# Nanobody substitutions against an IraD/Gp25-like protein

The binder covers a helix of the target, along with a neighbouring strand and nearby loops, a surface that mixes hydrophobic side chains with polar and charged ones. The target is an IraD/Gp25-like domain-containing protein from Lachnospiraceae, and the binder is a nanobody. All structures and outcomes here are computed predictions rather than measurements, so real binding may differ.

Target sequence: MAVVFVGFDYMNEEIVAEIKRNVTALLETPEGSCPGDRAYGISFDFVDMPINVAKNLAALSVIDKLEVYEPRVELKEITTETDLESGHLKNIYLIGPNKDYEETEADEE

Starting nanobody: QVQLAESGGGLVQPGGSLRLSCSASGGTSLPRVTGWYRQAPGKQRELVASIINSKNPITNYADSVKGRFTISRDNVEKRVYLEMNNLKPEDTAVYYCNAIEGGTDYWGQGTQVTVSS

Backbone model:
């Protein structure tokens, strides 16, 4: 899973770094592998499904897990890039600020 | 179990427009993943557009329709739409509404779109 963070230029650098760490940990953790929280992480139960079903379920899982575990961000877009050497397509998940998230005064002065 | 029904197909001249509608029944809400596929004679069924229900809906379009077609959904009325503009003869096909529920694809009966002079 390839992830790109976009649109954080307006935010405090330390907060952005925290967000990136939280998102990376969430998306790299298999769901069920965290003993203290079995819902944490991303499910891969759809590997035997048709490719369009699996792609859409993966995207839906990312959306739902970000809403729970890092609500300051949201999935903005999925783009596809071709690796010219391998010829394989890979999906890139663009993650940016959640425009509906209300900032607390603890995040700023 | 989700049941899907398409409407809005027909005959249109090149450069024309059509709006397809798909109604969903048999569930409490429209499935979160919905889309449109098409199949021309002698070809495989191909994705035209898909949309995922979220605060920031995620759409995906086939390269051949990008910029001309727009998918949208109405969660209150449980409908999925495909706005088709600048239609070309190559767009002639049976168009199918699709939804994904419980890891399974569901399909409508299809609606014929014909683009011809």
């Amino acid at each position: 899973m390839a992830v790109v963070f976009v649109g954080f230029d307006y935010m405090n650098e330390e907060i952005v770094a925290e967000i990136k760490r939280n998102v990376t940990a969430l998306l790299e953790t298999p769901e069920g592998s965290c003993p203290g929280d079995r819902a944490y992480g991303i499910s891969f139960d759809f590997v035997d499904m048709p490719i369009n079903v699996a792609k859409n379920l993966a995207a839906l899982s990312v959306i739902d897990k970000l809403e729970v575990y890092e609500p300051r961000v949201e999935l903005k877009e999925i783009t596809t890039e071709t690796d010219l050497e391998s010829g394989h397509l890979k999906n890139i998940y663009l993650i940016g600020p959640n425009k509906d998230y209300e900032e607390t005064e603890a995040d700023e002065e | 179990q989700v049941q899907l029904a398409e409407s809005g197909g027909g005959l249109v001249q090149p450069g024309g427009s059509l709006r397809l509608s798909c109604s969903a029944s048999g569930g409490t809400s429209l499935p979160r993943v919905t889309g449109w596929y098409r199949q021309a004679p002698g070809k495989q069924r191909e994705l035209v557009a898909s949309i995922i229900n979220s605060k920031n809906p995620i759409t995906n379009y086939a390269d051949s329709v990008k910029g001309r077609f727009t998918i949208s959904r109405d969660n209150v009325e449980k409908r999925v739409y495909l706005e088709m503009n600048n239609l070309k003869p190559e767009d002639t096909a049976v168009y199918y509404c699709n939804a994904i529920e419980g890891g399974t694809d569901y399909w409508g009966q299809g609606t014929q779109v014909t683009v011809s002079s």

Numbering is sequential along each chain, and all substitutions are in the binder. At the start, Arg32 in CDR1 lies against target Leu60 and forms a salt bridge with target Asp64, while Val33 meets target Asn56. In CDR2, Ser54 touches target Ile63, Ile58 rests on target Leu75 and Ile78, and the binder's own Asn56 hydrogen-bonds to the target strand's backbone. Ile100 in CDR3 sits on target Val53.

## 1. S50N/I52V/I58L/I100S

By the model, S50N/I52V/I58L/I100S is far less likely to bind than the starting design. Binder Ser50 and Ile52 only graze the helix beforehand, whereas Ile58 and Ile100 make hydrophobic contacts. Serine probably covers target Val53 poorly, but the mutant has no reliable pose and the cause cannot be isolated.

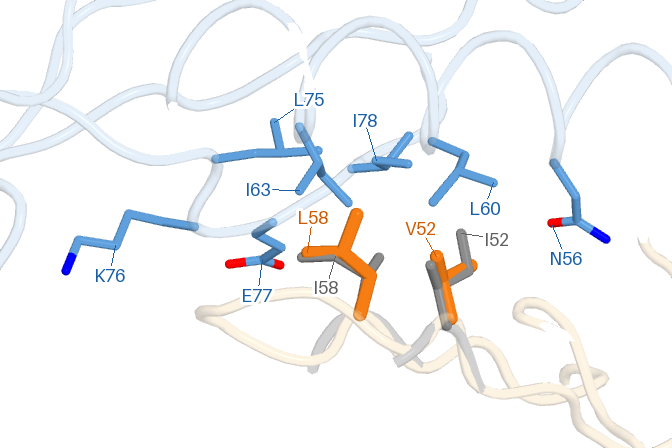
I58L and I52V, laid onto the earlier pose near target Leu60, Ile63, Leu75 and Ile78, with old side chains gray, new ones orange and target residues blue. These views use one predicted model apiece and draw its polar contacts as dashes; the text follows the consensus of the predictions, so the two can differ.

## 2. R32E/S50V/S54G/D105S

R32E/S50V/S54G/D105S makes predicted binding much less likely than at the start. Glutamate replaces the arginine paired with target Asp64, which could turn attraction into repulsion, and glycine removes the side chain touching target Ile63. The model cannot place this mutant confidently, so both explanations are inferences.

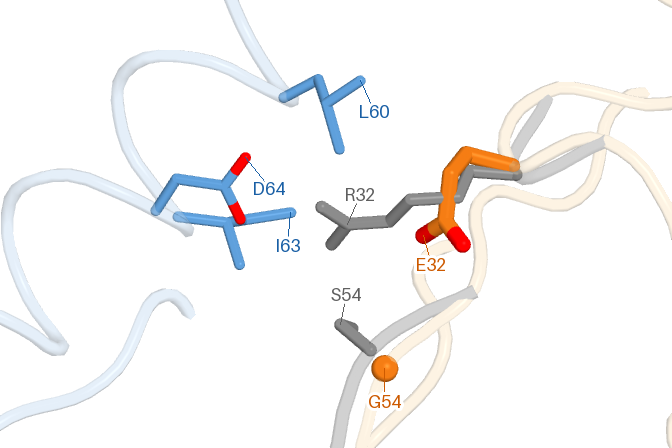
R32E and S54G, laid onto the earlier pose beside target Leu60, Ile63 and Asp64.

## 3. R32K/V33L/I52N/G103L

The model rates R32K/V33L/I52N/G103L far less likely to bind than the start, with no dependable pose. Lysine keeps the charge of binder Arg32 but may not reach target Asp64 in the same way. I52N also puts a polar amide near target Ala59, Leu60 and Ile63, a plausible mismatch.

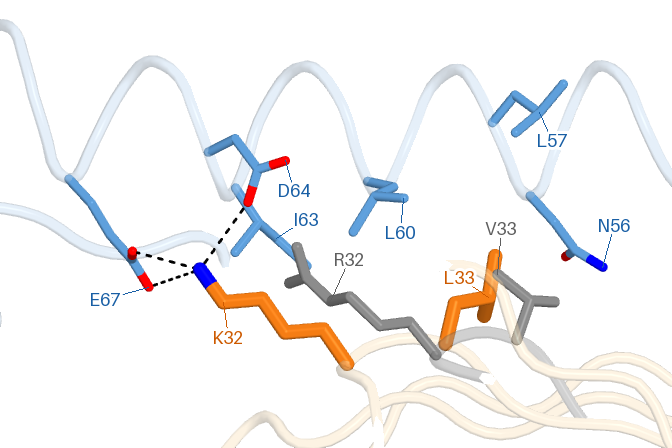
R32K and V33L with target Asn56, Leu57, Leu60 and Asp64.

## 4. R32S/N56L/I100Y/D105S

With R32S/N56L/I100Y/D105S, modelled binding is far less likely than for the starting design. Serine cannot form the salt bridge to target Asp64, and a leucine side chain cannot hydrogen-bond to the backbone of target Leu75 and Lys76. Tyrosine may also crowd target Val53, though the pose is too uncertain to tell.

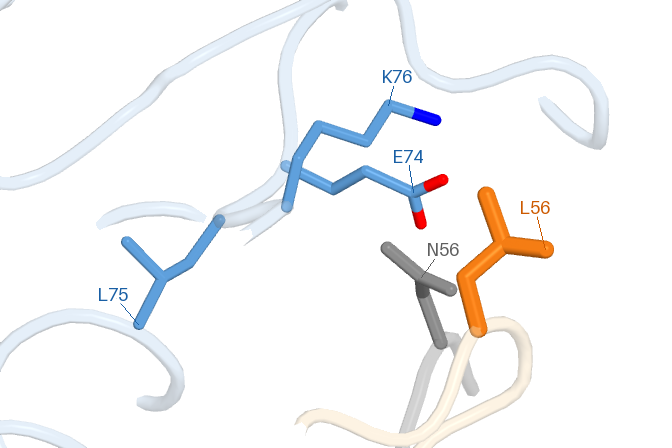
N56L beside target Glu74, Leu75 and Lys76.

## 5. R32V/I58L

R32V/I58L is also much less likely to bind by the model, leaving the start as the best design so far. Valine lacks the reach and charge that binder Arg32 brings to target Leu60 and Asp64, while leucine alters the branching against target Leu75 and Ile78. Either could explain the unsettled pose.

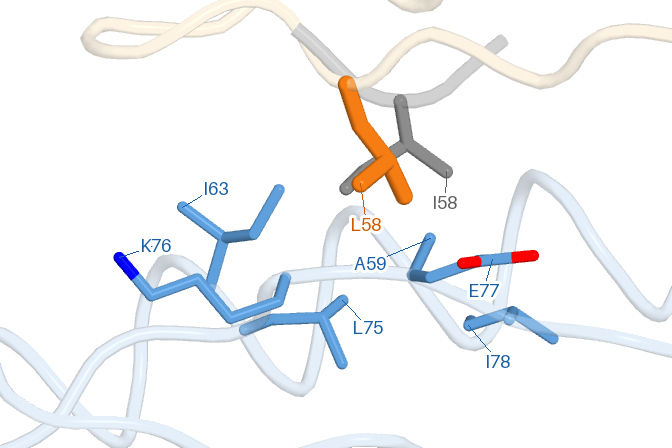
I58L with target Ile63, Leu75 and Ile78.

## 6. S54A/G103L

S54A/G103L is more likely to bind than the start, according to the model. Binder Ala54 keeps the contact with target Ile63 while shedding a hydroxyl. Where Gly103 only brushes target Met49 and Leu57, leucine settles against target Phe46 and Met49. Covering this hydrophobic loop patch plausibly helps, although neither substitution is tested alone. Both are carried forward.

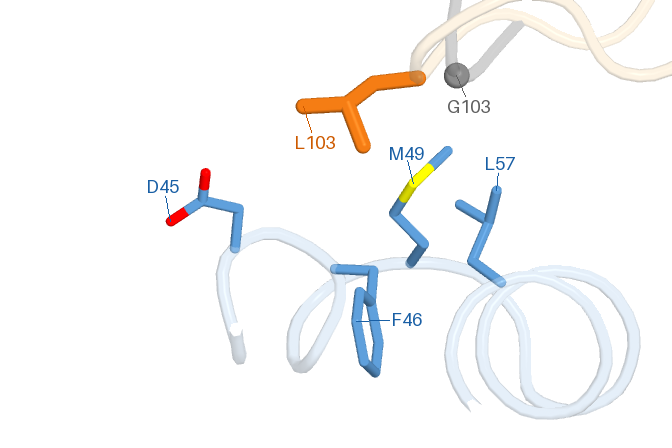
G103L with target Asp45, Phe46, Met49 and Leu57.

## 7. N56Y/I100S

Against the best design so far, N56Y/I100S is predicted to be far less likely to bind. Beforehand, binder Asn56 touches target Glu74 and hydrogen-bonds to the Leu75 backbone, and binder Ile100 covers target Val53 and Leu57. A bulky ring and a small polar residue could disrupt these respective sites, but no clear pose emerges.

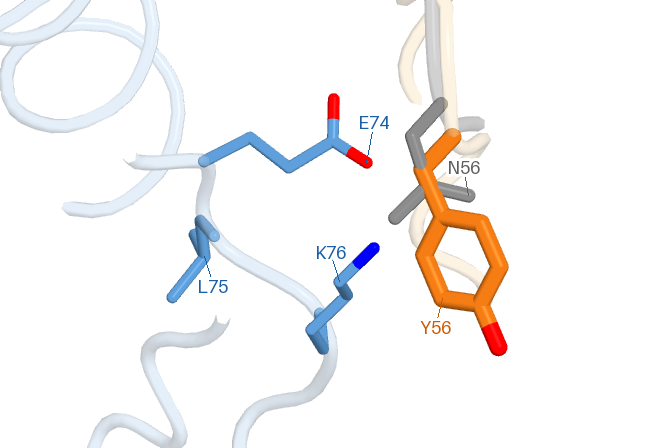
N56Y near target Glu74, Leu75 and Lys76.

## 8. V33I

V33I makes binding more likely in the model. Binder Val33 rests on target Asn56, and isoleucine, one carbon larger, extends that contact to Leu57 and Leu60. As the only change, it accounts for the gain, probably by filling space against the helix. It joins S54A/G103L in the best design so far.

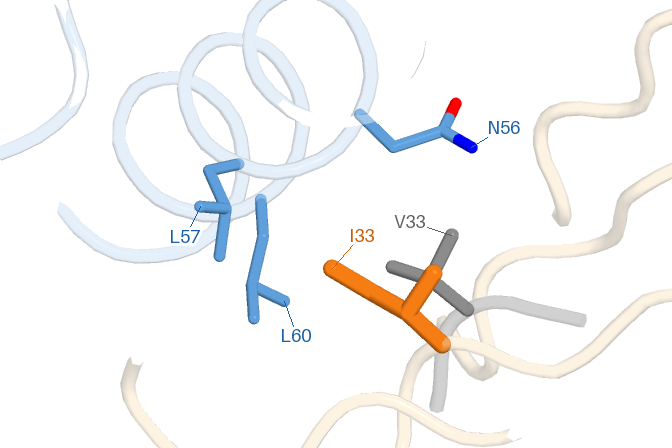
V33I with target Asn56, Leu57 and Leu60.

## 9. R32N/I58W/I100S/G102L

The computed likelihood of binding falls steeply with R32N/I58W/I100S/G102L. The mutant removes the charge facing target Asp64 and the hydrophobic side chain on target Val53, while adding bulk near target Leu75 and Leu57. Without a trustworthy pose, these effects cannot be separated.

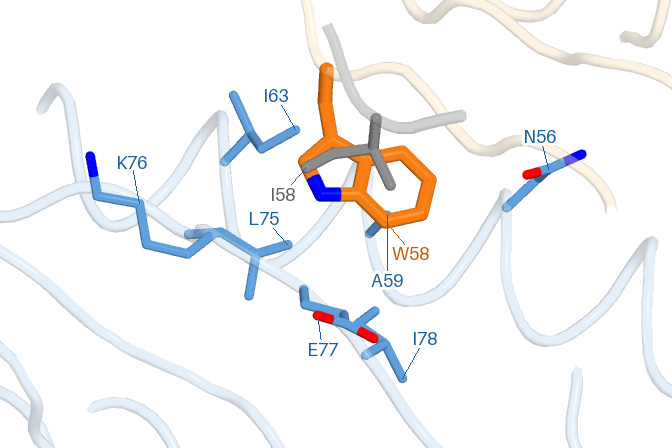
I58W with target Ala59, Ile63, Leu75 and Ile78.

## 10. S50N/A54S/N56S/L103F

S50N/A54S/N56S/L103F is less likely to bind than the best design so far, by the model. Binder positions 50 and 54 keep their contacts with target Asn56 and Ile63. Phe103 reaches target Phe46 and Leu57 as well as Met49, but Ser56 hydrogen-bonds to target Glu74 instead of the Leu75 backbone. Losing that backbone bond may outweigh the broader packing.

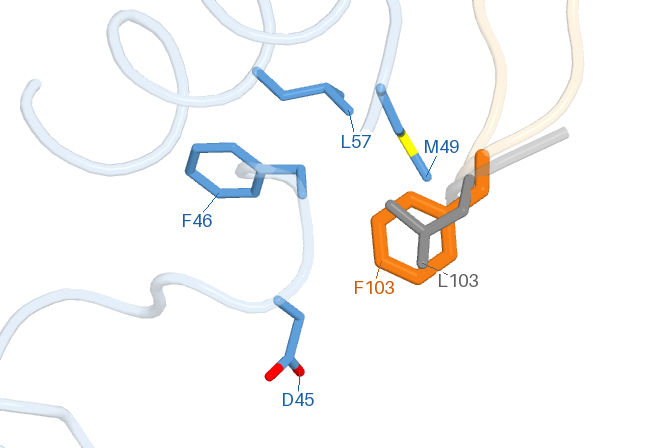
L103F with target Phe46, Met49 and Leu57.

## 11. I33D/K55Y/N56F/I100L

For I33D/K55Y/N56F/I100L, predicted binding is far less likely, and the pose is unresolved. Aspartate brings a charge to where binder Ile33 meets target Leu57 and Leu60, probably a costly place to bury one. The aromatic replacements also remove the side chains that form a salt bridge with target Asp100 and a hydrogen bond with the target Leu75 backbone.

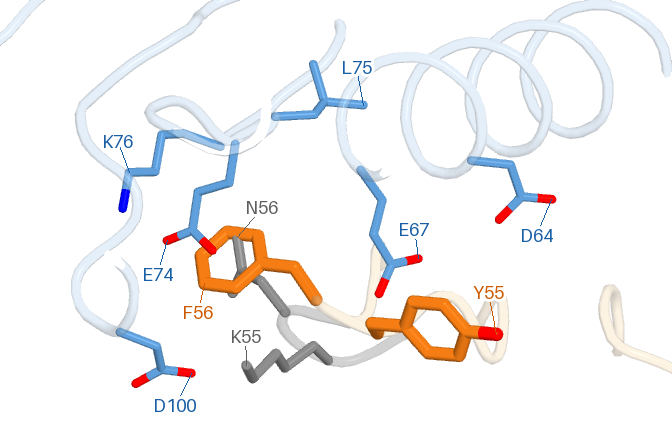
K55Y and N56F, laid onto the earlier pose near target Glu74, Leu75 and Asp100.

## 12. I52V

I52V leaves the modelled likelihood of binding about the same and is not kept. The smaller side chain still touches target Asn56 and now meets Leu60, while binder Asn60 gains a hydrogen bond to target Lys55. These added contacts bring no clear benefit.

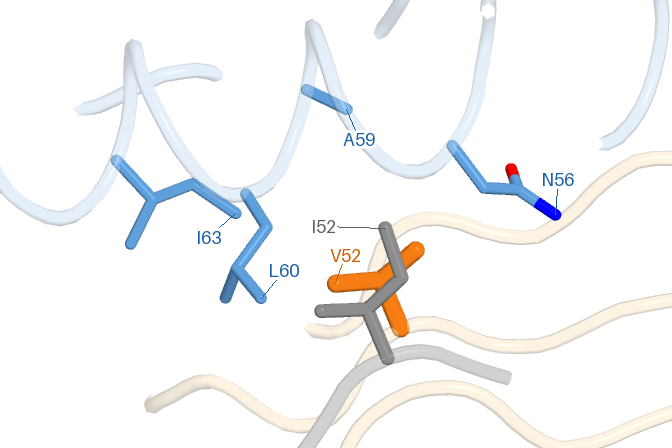
I52V with target Asn56, Ala59, Leu60 and Ile63.

## 13. E101L

The model finds E101L about as likely to bind as the best design so far, which stays unchanged. Neither glutamate nor leucine makes a lasting target contact from this CDR3 position, which probably explains why such different chemistry matters so little.

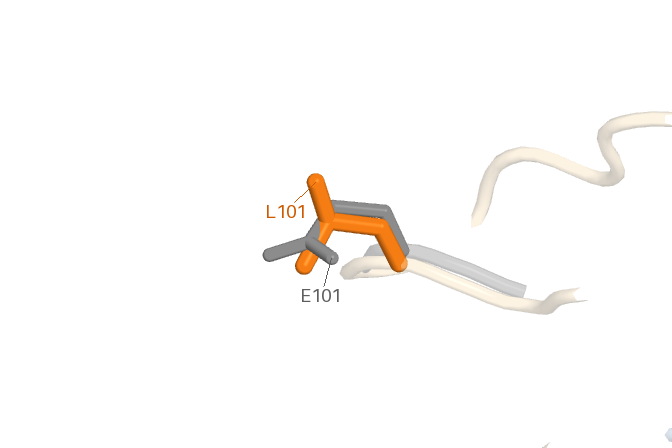
E101L, with no target residue close enough to draw.

## 14. S50Q/I52T/A54Y/L103I

S50Q/I52T/A54Y/L103I is much less likely to bind in the prediction. Binder Ser50 hydrogen-bonds to target Asn56 and Ala54 sits against target Ile63, so larger residues may not fit there. The other substitutions alter side chains on target Asn56 and Met49, and no convincing pose shows which change matters.

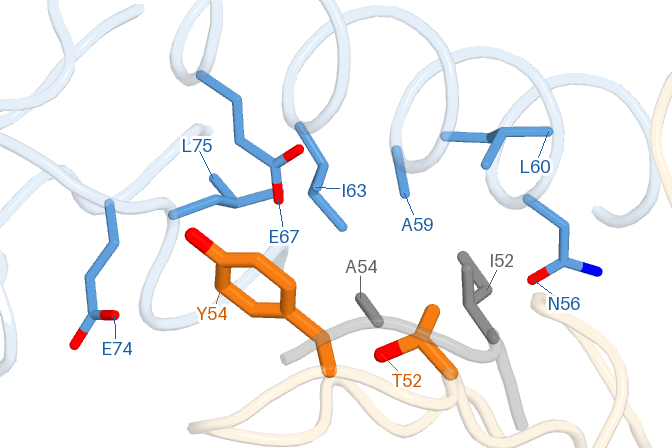
A54Y and I52T with target Asn56, Leu60 and Ile63.

## 15. I52V/N53D/I100V/D105Q

By the model, I52V/N53D/I100V/D105Q is more likely to bind than the best design so far. Binder Val52 adds target Leu60 to its contact with Asn56, and Val100 adds target Leu57 to Val53. Gln105 rests on target Val53, where aspartate has no consistent contact, and Asp53 now just grazes target Leu60.

Since I52V alone is neutral, the gain presumably comes from the other substitutions or the combination, perhaps through a closer fit of CDR3 to the helix. All four are carried forward.

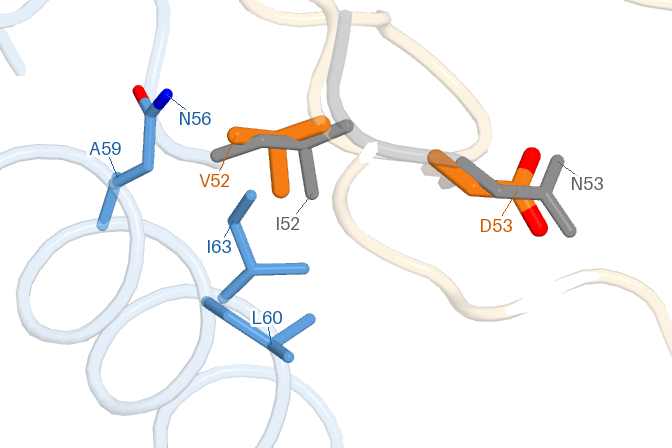
I52V and N53D with target Asn56, Ala59, Leu60 and Ile63.

## 16. R32K/S50T/N56I/L103E

R32K/S50T/N56I/L103E lowers the predicted likelihood of binding. Binder Lys32 stays on target Leu60 but loses the salt bridge, and Ile56 trades the backbone hydrogen bond for contact with target Glu74 and Lys76. Glu103 only skims target Asp45, Phe46 and Met49, which leucine covers; its charge probably suits neither the acid nor the hydrophobic residues. Binder Gln105 also leaves target Val53.

Binder Thr50 keeps the hydrogen bond to target Asn56, Tyr37 gains one to target Asn52, and Lys55 pairs with target Glu74, but these evidently do not compensate.

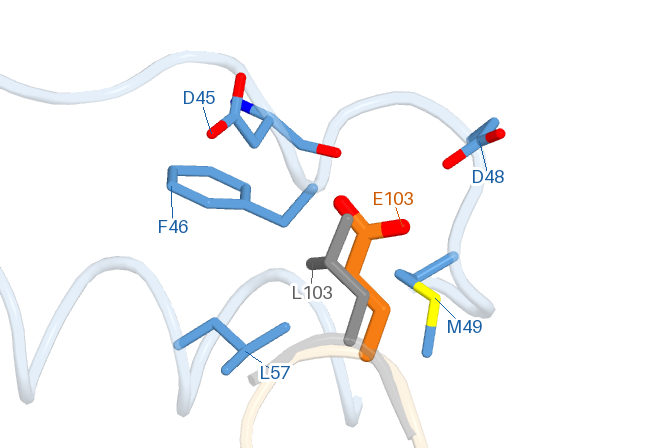
L103E with target Asp45, Phe46, Asp48 and Met49.

## 17. I58W

I58W is less likely to bind, the model predicts. Binder Ile58 rests on target Leu75, whereas tryptophan also spreads over Ala59, Ile63, Glu77 and Ile78. Meanwhile, binder Asn56 switches its hydrogen bond from the target Leu75 backbone to Glu74. The large ring may shift CDR2 enough to cost more than its extra contacts provide.

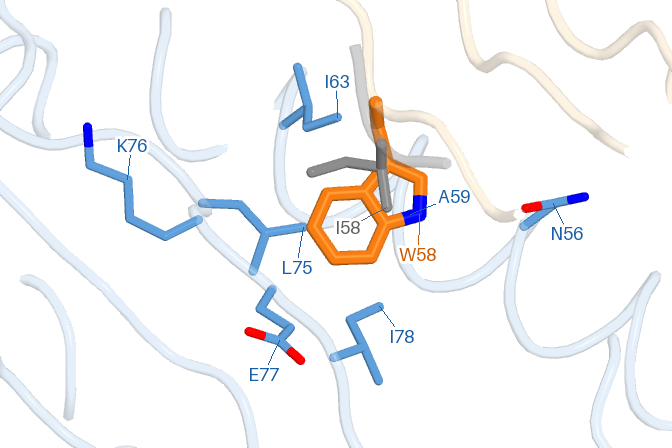
I58W beside target Ala59, Ile63, Leu75, Glu77 and Ile78.

## 18. V52N/N56D/V100I/L103A

Modelled binding becomes far less likely with V52N/N56D/V100I/L103A, which has no reliable pose. Binder Asn52 brings a polar group near target Leu60, and Ala103 is probably too short to cover target Phe46 and Met49. Aspartate also lacks the amide donor that binder Asn56 may offer the target Leu75 backbone.

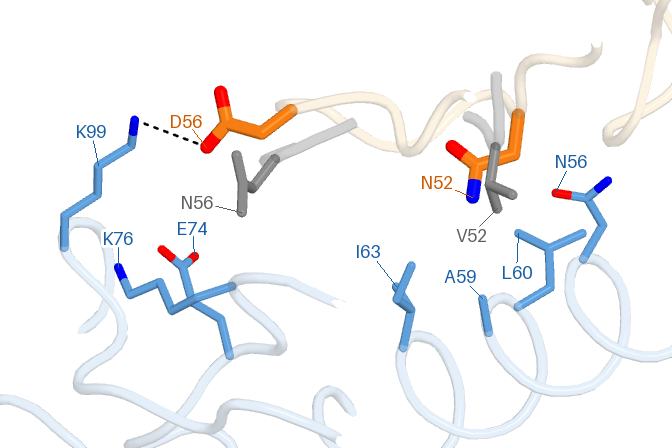
V52N and N56D with target Asn56, Leu60, Glu74 and Lys76.

## The final design and what the target favors

The best design overall carries V33I/I52V/N53D/S54A/I100V/G103L/D105Q, from mutants 6, 8 and 15. By the model, it is far more likely to bind than the start, and its interface is confidently predicted.

Final nanobody: QVQLAESGGGLVQPGGSLRLSCSASGGTSLPRITGWYRQAPGKQRELVASIVDAKNPITNYADSVKGRFTISRDNVEKRVYLEMNNLKPEDTAVYYCNAVEGLTQYWGQGTQVTVSS

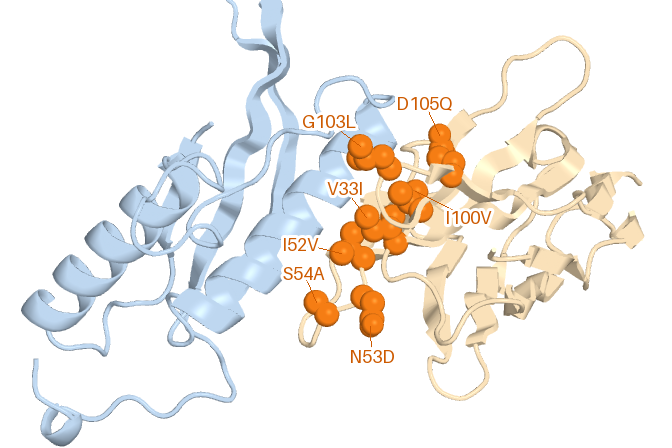
The final complex, with the target pale blue, the binder pale orange and side chains that differ from the start as orange spheres.

The predictions favor moderately sized aliphatic side chains along the target helix: isoleucine at binder position 33, valine at 52 and 100, and a small alanine at 54. Only the gain from Ile33 is shown in isolation. Binder Leu103 covers target Phe46 and Met49, Ile58 meets target Leu75, Gln105 touches target Val53, and framework Leu47 rests on target Asn52.

Around this packing, the favored design keeps salt bridges from binder Arg32 to target Asp64 and from binder Lys55 to target Asp100. It also keeps hydrogen bonds from binder Ser50 to target Asn56 and from binder Asn56 to the target Leu75 backbone. Every mutant replacing binder Arg32 or Asn56 fares worse, though always alongside other substitutions.

With the same caveat, the predictions disfavor charge at binder positions 33 and 103, polar residues at 52, serine at 100 and a large ring at 54. Tryptophan at 58 is disfavored even alone, suggesting that extra contact is best added where it leaves the existing polar bonds intact.